# Side-chain changes in a minibinder against SsrA-binding protein

The target is SsrA-binding protein.

Target sequence: MAKKSIIIGVRFECMPTLADNRRSLRDFQVIDEIEAGLVLAGHEVKSVRDGQMKLTGSYVTIASGEARLINAHIPAYPKAGKLKDFDPKRTRKILVHKREIAKLAGKMKVKGLTLVPISVYTKGSMIKLKFGLARGRKEYEKKEQKKQRDIARDVQRDLRE

Starting binder sequence: SEIARFVERYARGEVSVDETIAFLERFYEKARDPNLREQVLELIQELKADPNMDPDDVEFNFRFLLEMYKLWEQ

Predicted starting complex, target first:
């Protein structure tokens, strides 16, 4: 309880990481990192502060100058009671600095780049999202897997001969 | 709506730092959610400590507070 209010105090504090996606990002080369404000409903704030948010499988989109976090999971807070129309994976608005949006718009013209969530953390009393401009390694890995399968098939064919 | 109108005036450069602090202090009094109140107070304290804070950063934080107000108290 008290730790959340002392981040700005007279001490250096570790900024608590509330959700971490870095393991899922081993298949990406992160080129640039951007900090955004994560816009959450009140009951979602409670779940996220309890460390219940999951970033696995989530991504960021930018359209018409607006950034959104897609497919991130925030479960219902146990003491929130019944929540009408609850969707743990609802699309969530994130706020990005105007200067960062402009830079991203230019860079997103390059094919093969995607926006991946990295972590959610507190900065002061605010909940922030760090996301990255990243190049996927899936295509390279798929090419390597296909190459290995082609080699295996060629070996099998040779043995039959 | 009053909060949204002030943010737009701030974005247009139509308000002073002192006017902004005064408005945020009223926003603090109006806000009921403890987390929102804490965030508003942080921005007030940052502005008082650094009146030359980058106006784009102030606007960003102000718009973030407005979004949270809309969700938590409306």
């Amino acid at each position: 309880m008290a730790k959340k209010s002392i981040i700005i105090g007279v001490r250096f504090e570790c900024m608590p990481t509330l959700a971490d996606n870095r393991r899922s990002l081993r298949d990406f080369q992160v080129i640039d990192e951007i900090e955004a404000g994560l816009v959450l409903a009140g009951h979602e704030v409670k779940s996220v502060r309890d460390g219940q948010m999951k970033l696995t499988g989530s991504y960021v989109t930018i359209a018409s100058g607006e950034a959104r976090l897609i497919n991130a999971h925030i479960p219902a807070y146990p003491k929130a009671g019944k929540l009408k129309d609850f969707d743990p994976k609802r699309t969530r608005k994130i706020l990005v600095h105007k200067r960062e949006i402009a830079k991203l718009a230019g860079k997103m013209k390059v094919k093969g780049l995607t926006l991946v969530p990295i972590s959610v953390y507190t900065k002061g009393s605010m909940i922030k999202l760090k996301f990255g401009l990243a190049r996927g390694r899936k295509e390279y890995e798929k090419k390597e897997q296909k190459k290995q399968r082609d080699i295996a098939r060629d070996v099998q064919r040779d043995l039959r001969e | 709506s009053e909060i949204a109108r002030f943010v737009e005036r701030y974005a247009r450069g139509e308000v002073s730092v002192d006017e902004t602090i005064a408005f945020l202090e009223r926003f603090y009094e109006k806000a009921r959610d403890p987390n929102l109140r804490e965030q508003v107070l942080e921005l007030i304290q940052e502005l008082k400590a650094d009146p030359n804070m980058d106006p784009d950063d102030v606007e960003f934080n102000f718009r973030f507070l407005l979004e949270m107000y809309k969700l938590w108290e409306q």

All structures and binding effects described here are computed estimates, which experiments would still have to confirm.

## E38->A

E38->A, in binder helix 3: no predicted change in binding. Neither the starting design nor the mutant settles into a reliable position on the target, so no contacts can be assigned to either side chain. The starting design remains the baseline, the best design so far, against which the next mutant is compared.

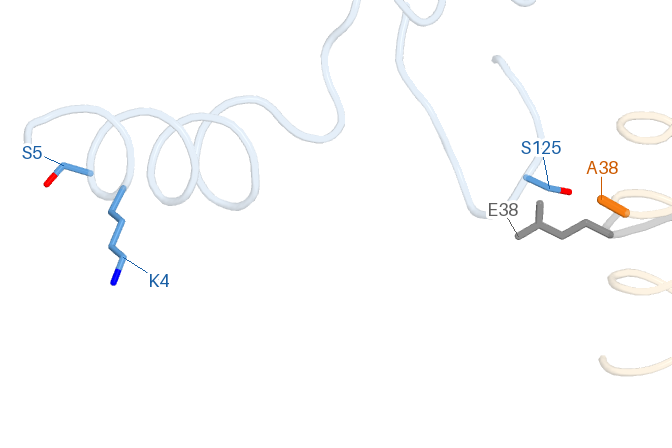
E38->A is shown with the old side chain in gray, the new one in orange and target residues K4, S5 and S125 in blue. In every panel, a dashed line is a polar contact in that particular model; the description keeps to bonds found in a majority of the models.

## F60->D

Given F60->D in helix 4, the mutant is expected to fall short of the baseline in binding the target. A small acid replaces a large aromatic ring, which may remove useful hydrophobic surface, but both complexes are too uncertain to show where. F60 stays.

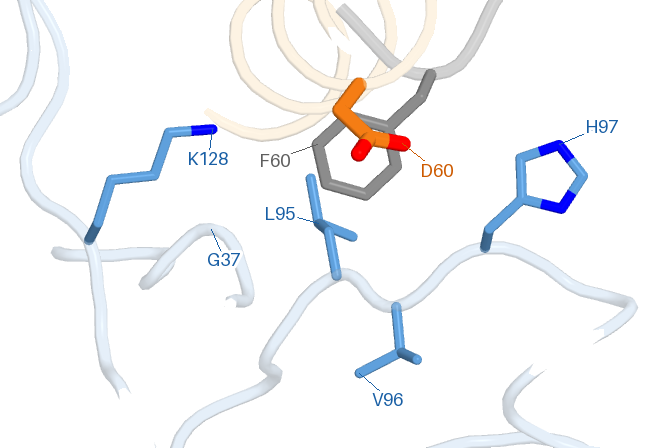
F60->D is shown with target residues G37, L95, V96, H97 and K128.

## E67->I

According to the model, E67->I in helix 4 likely has no effect on binding. The binder's placement is as uncertain with a branched hydrocarbon as with the acid, and the change is not kept.

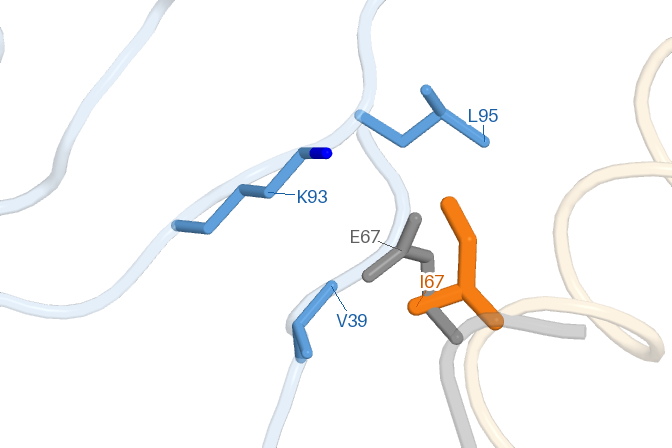
E67->I is shown with target residues V39, K93 and L95.

## E67->L

E67->L: a worse binder, by prediction. Leucine and isoleucine both remove the charge and differ only in their branching. Without a dependable complex, contacts cannot explain why they fare differently, and E67 is retained.

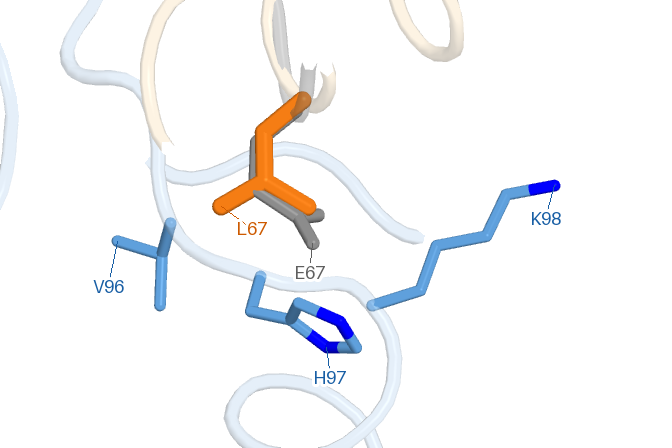
E67->L is shown with target residues V96, H97 and K98, the old binder being laid onto the new pose.

## N61->F

With N61->F in helix 4, the mutant is expected to roughly equal the baseline in binding. An aromatic ring offers more nonpolar surface than the small amide, yet the binding mode stays unresolved. The change is set aside.

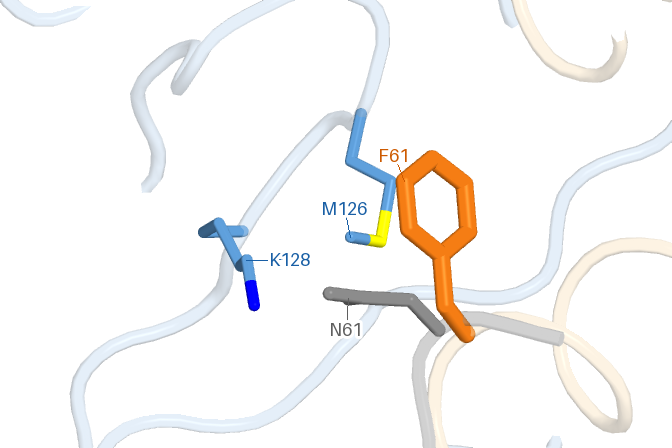
N61->F is shown with target residues M126 and K128.

## N61->Y

The model suggests that N61->Y likely leaves binding about where it is. Tyrosine adds a hydroxyl capable of hydrogen bonding, but like phenylalanine it yields no well-defined complex. The starting design is still the baseline.

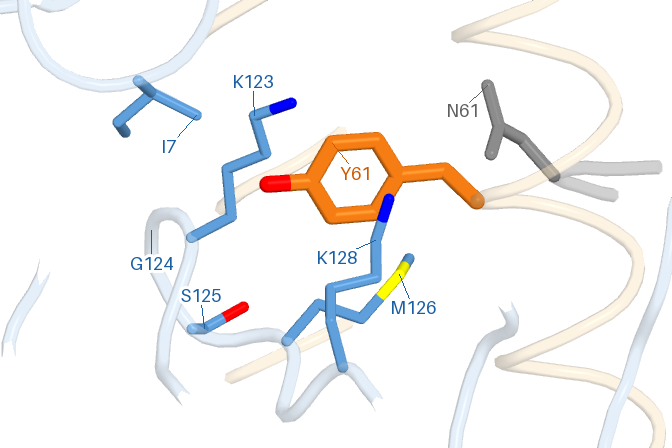
N61->Y is shown with target residues I7, K123, G124, S125, M126 and K128.

## Q39->L

Q39->L, in helix 3: a far better binder, as computed. The binder now takes a well-defined position, with L39 resting against target S125 and M126. Leucine is close to glutamine in size but has no amide that must shed water on burial, and it suits the nonpolar side chain of methionine. This hydrophobic contact plausibly helps to seat the binder, although there are no trustworthy Q39 contacts for comparison. The mutant becomes the baseline.

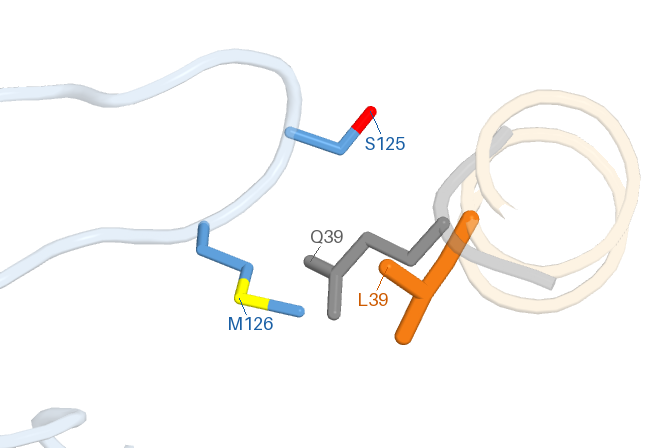
Q39->L is shown with target residues S125 and M126.

## D57->E

Given D57->E in helix 4, the mutant is expected to surpass the baseline in binding the target. D57 forms a hydrogen bond to target H97 and a salt bridge with target R99, whereas E57 only grazes target H97 and K123. Glutamate keeps the negative charge and adds reach in a basic neighborhood, but its modelled contacts are slighter and do not explain the gain. E57 is carried forward with L39.

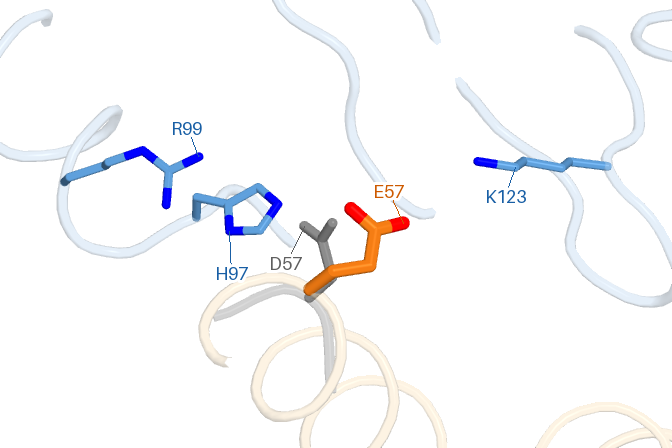
D57->E is shown with target residues H97, R99 and K123.

## F60->Q

From what the model says, F60->Q likely diminishes binding severely. In the baseline, the F60 ring lies against target L95, V96 and H97, where a strand runs into a loop. With glutamine, the binder can no longer be placed reliably. A flexible polar amide is presumably a poor cover for this largely hydrophobic patch, and the change is rejected.

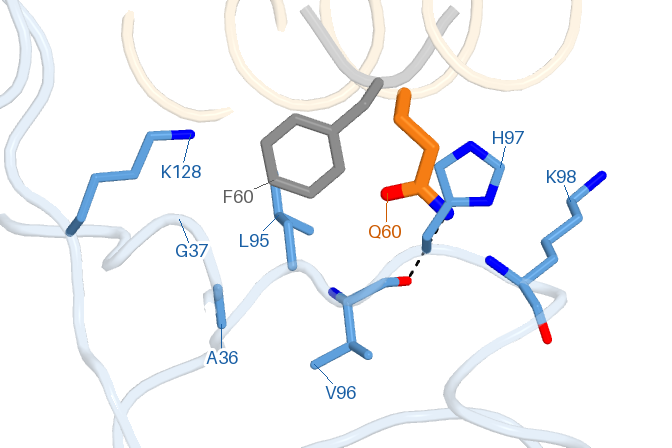
F60->Q is shown with target residues including G37, L95, V96 and H97.

## D56->Q

D56->Q, in helix 4: a predicted loss in binding. The salt bridge from D56 to R99, on a target helix, gives way to a hydrogen bond from Q56 to the same arginine. Binder L39 also loses its packing against target M126. The missing charge attraction is a likely cause, with a possible contribution from the lost packing. D56 stays.

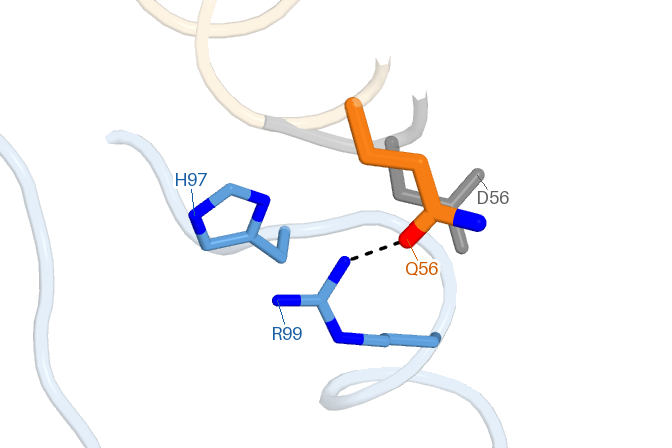
D56->Q is shown with target residues H97 and R99.

## R63->Y

With R63->Y in helix 4, the mutant is expected to fall far short of the baseline. R63 lies along target L95 and K98 and donates a hydrogen bond to the backbone of target V96. Y63 makes only glancing contact with L95 and K98, and the salt bridge between binder E59 and target K98 also disappears. A rigid ring apparently cannot follow this surface as the long, flexible arginine does. The baseline stands.

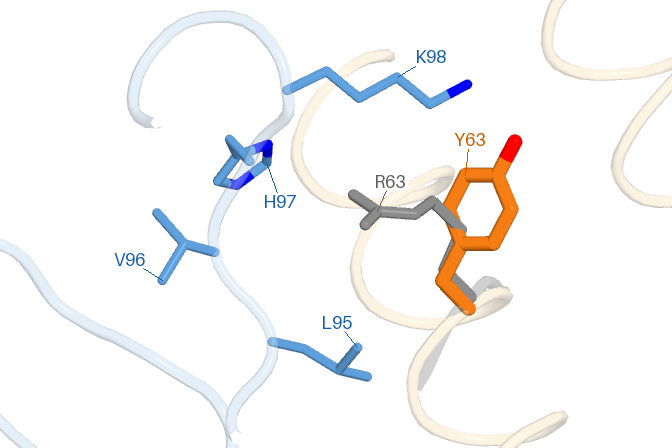
R63->Y is shown with target residues L95, V96, H97 and K98.

## E42->H

The model indicates that E42->H in helix 3 likely weakens binding. Both side chains sit against the target loop at G124 and S125, but only glutamate hydrogen bonds to the backbone and side chain of S125. Since the packing survives, the loss probably reflects these polar interactions, for which a carboxylate is a good acceptor. E42 is retained.

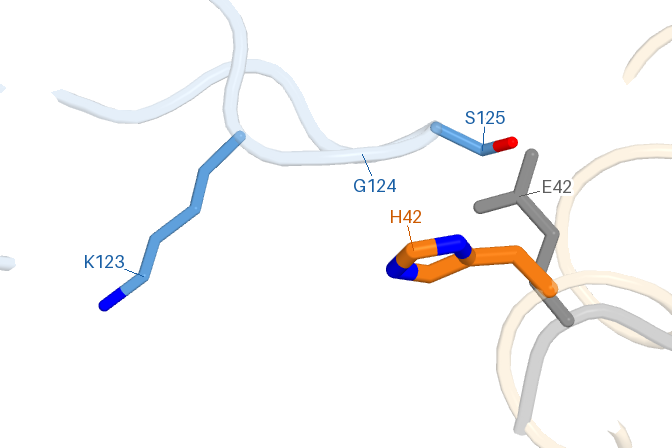
E42->H is shown with target residues K123, G124 and S125.

## D56->M

D56->M: a worse binder in the model. Methionine leans against target R99 but cannot reproduce the salt bridge made by aspartate. Neither this nonpolar contact nor the earlier glutamine hydrogen bond matches the acid, which suggests that negative charge is what matters here. The change is dropped.

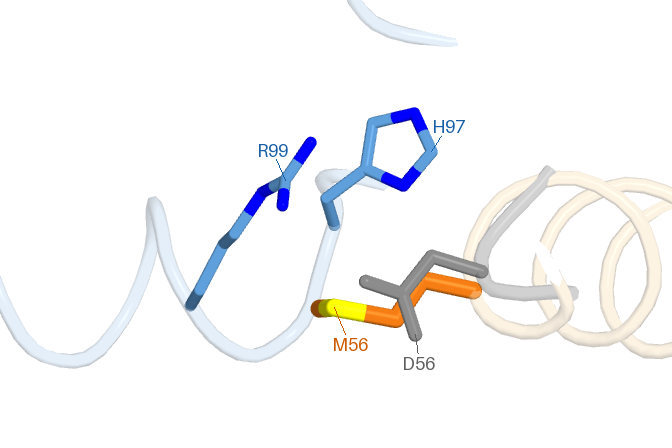
D56->M is shown with target residues H97 and R99.

## E67->Q

Given E67->Q, the mutant is expected to bind much less well than the baseline. Both residues contact target V39 and K93, but the salt bridge with K93 becomes a neutral hydrogen bond. Elsewhere, binder R63 comes close to the like charge of target K98, and binder W72 gains contact with target V45.

Because glutamine nearly preserves the shape of glutamate, the penalty is probably electrostatic. E67->L also lowers predicted binding, while the neutral result for E67->I comes from a design with no settled binding mode, where there may be no salt bridge to lose. E67 stays.

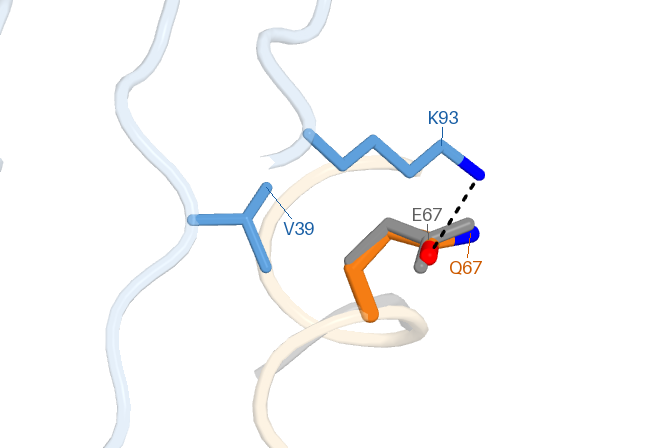
E67->Q is shown with target residues V39 and K93.

## F60->K

By the model's account, F60->K likely reduces binding sharply. The baseline's ring contacts with target L95, V96 and H97 give way to an ill-defined complex. Lysine has a long hydrocarbon stem, but its charged tip is presumably costly to bury against this patch. The change is not kept.

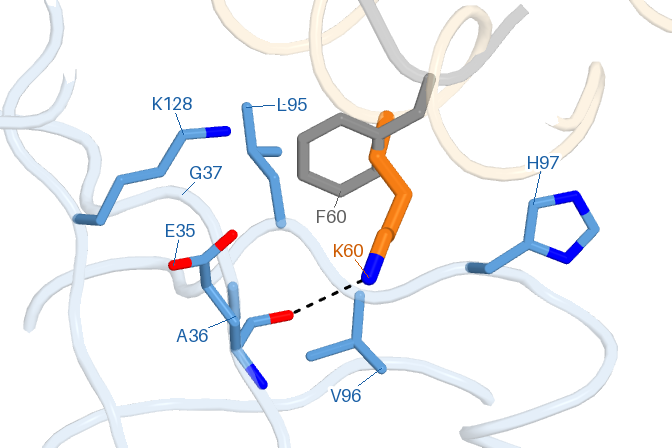
F60->K is shown with target residues including E35, L95, V96, H97 and K128.

## F60->V

F60->V: a far worse binder, by prediction. Although valine is hydrophobic, the binder again loses its defined position. The short, branched side chain probably cannot span target L95, V96 and H97 as the ring does. Together with the aspartate, glutamine and lysine mutants, this implies that position 60 needs size as well as nonpolar character. F60 remains.

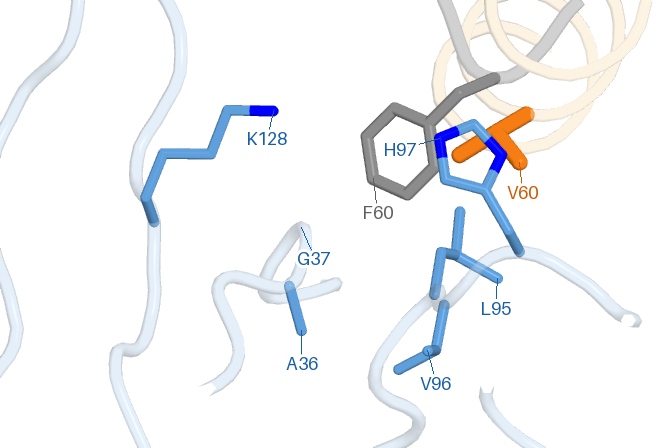
F60->V is shown with target residues including G37, L95, V96 and H97.

## W72->N

With W72->N near the end of helix 4, the mutant is expected to surpass the baseline by a wide margin. W72 hydrogen bonds to the backbone of target L40 and rests on target G42. N72 keeps the bond to L40, also bonds to the G42 backbone and packs against target A41. A compact amide, able to both donate and accept hydrogen bonds, seems better suited than a bulky indole to the backbone at this loop-to-helix junction.

The binder also shifts on the target. Binder N35 gains contact with target V45, binder F60 with target M126, and binder F64 with target L38. Meanwhile, binder E42 loses its bond to the side chain of target S125, and binder N61 leaves target M126. The benefit may therefore come partly from the new seating of the interface. The change is kept.

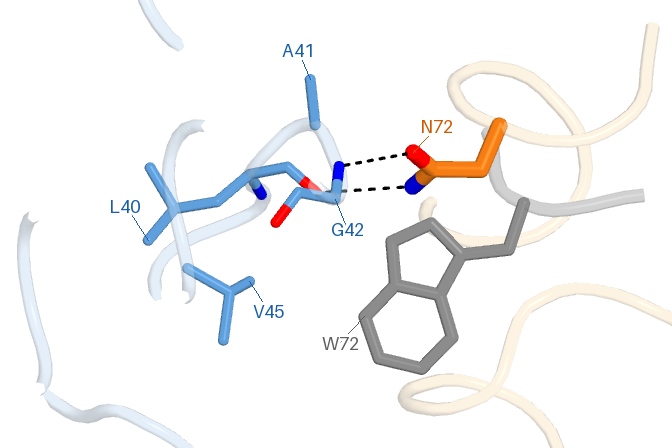
W72->N is shown with target residues L40, A41, G42 and V45.

## Q39->L, D57->E and W72->N together

The best design in the series carries Q39->L, D57->E and W72->N. It is predicted to bind far better than the starting design, and its interface is modelled with confidence.

Final binder sequence: SEIARFVERYARGEVSVDETIAFLERFYEKARDPNLRELVLELIQELKADPNMDPDEVEFNFRFLLEMYKLNEQ

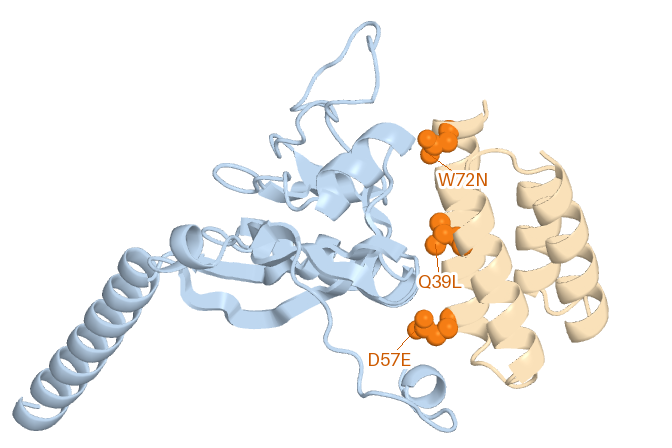
The whole final complex is shown with the target in pale blue, the binder in pale orange and the changed side chains L39, E57 and N72 as orange spheres.

## What the target wants from a binder

The predictions favor a hydrophobic face on binder helix 4. F60 covers target L95, V96, H97 and M126, and F64 reaches target G37, L38, V39, L95 and M126. Binder M68 and L71 extend this face over the target loop around V39. Of these binder positions, only 60 is tested by substitution, and it favors the large aromatic ring over every alternative tried. On helix 3, a nonpolar leucine at position 39 is preferred against target S125 and M126.

Around this core, the predictions favor acids opposite the target's basic residues, most clearly binder D56 with target R99 and binder E67 with target K93. The final model also pairs binder E57, E59 and E38 with target R99, K98 and R49, respectively, and E57 hydrogen bonds to target H97. Accessible target backbone is best met by polar groups that fit it, with glutamate at binder position 42 and a small amide at 72. Position 63 favors a long, flexible arginine lying along target L95 and K98.

The predictions argue against neutralizing binder positions 56 or 67, placing a small, polar or charged residue at 60, or using the ring-bearing side chains examined at 42, 63 and 72.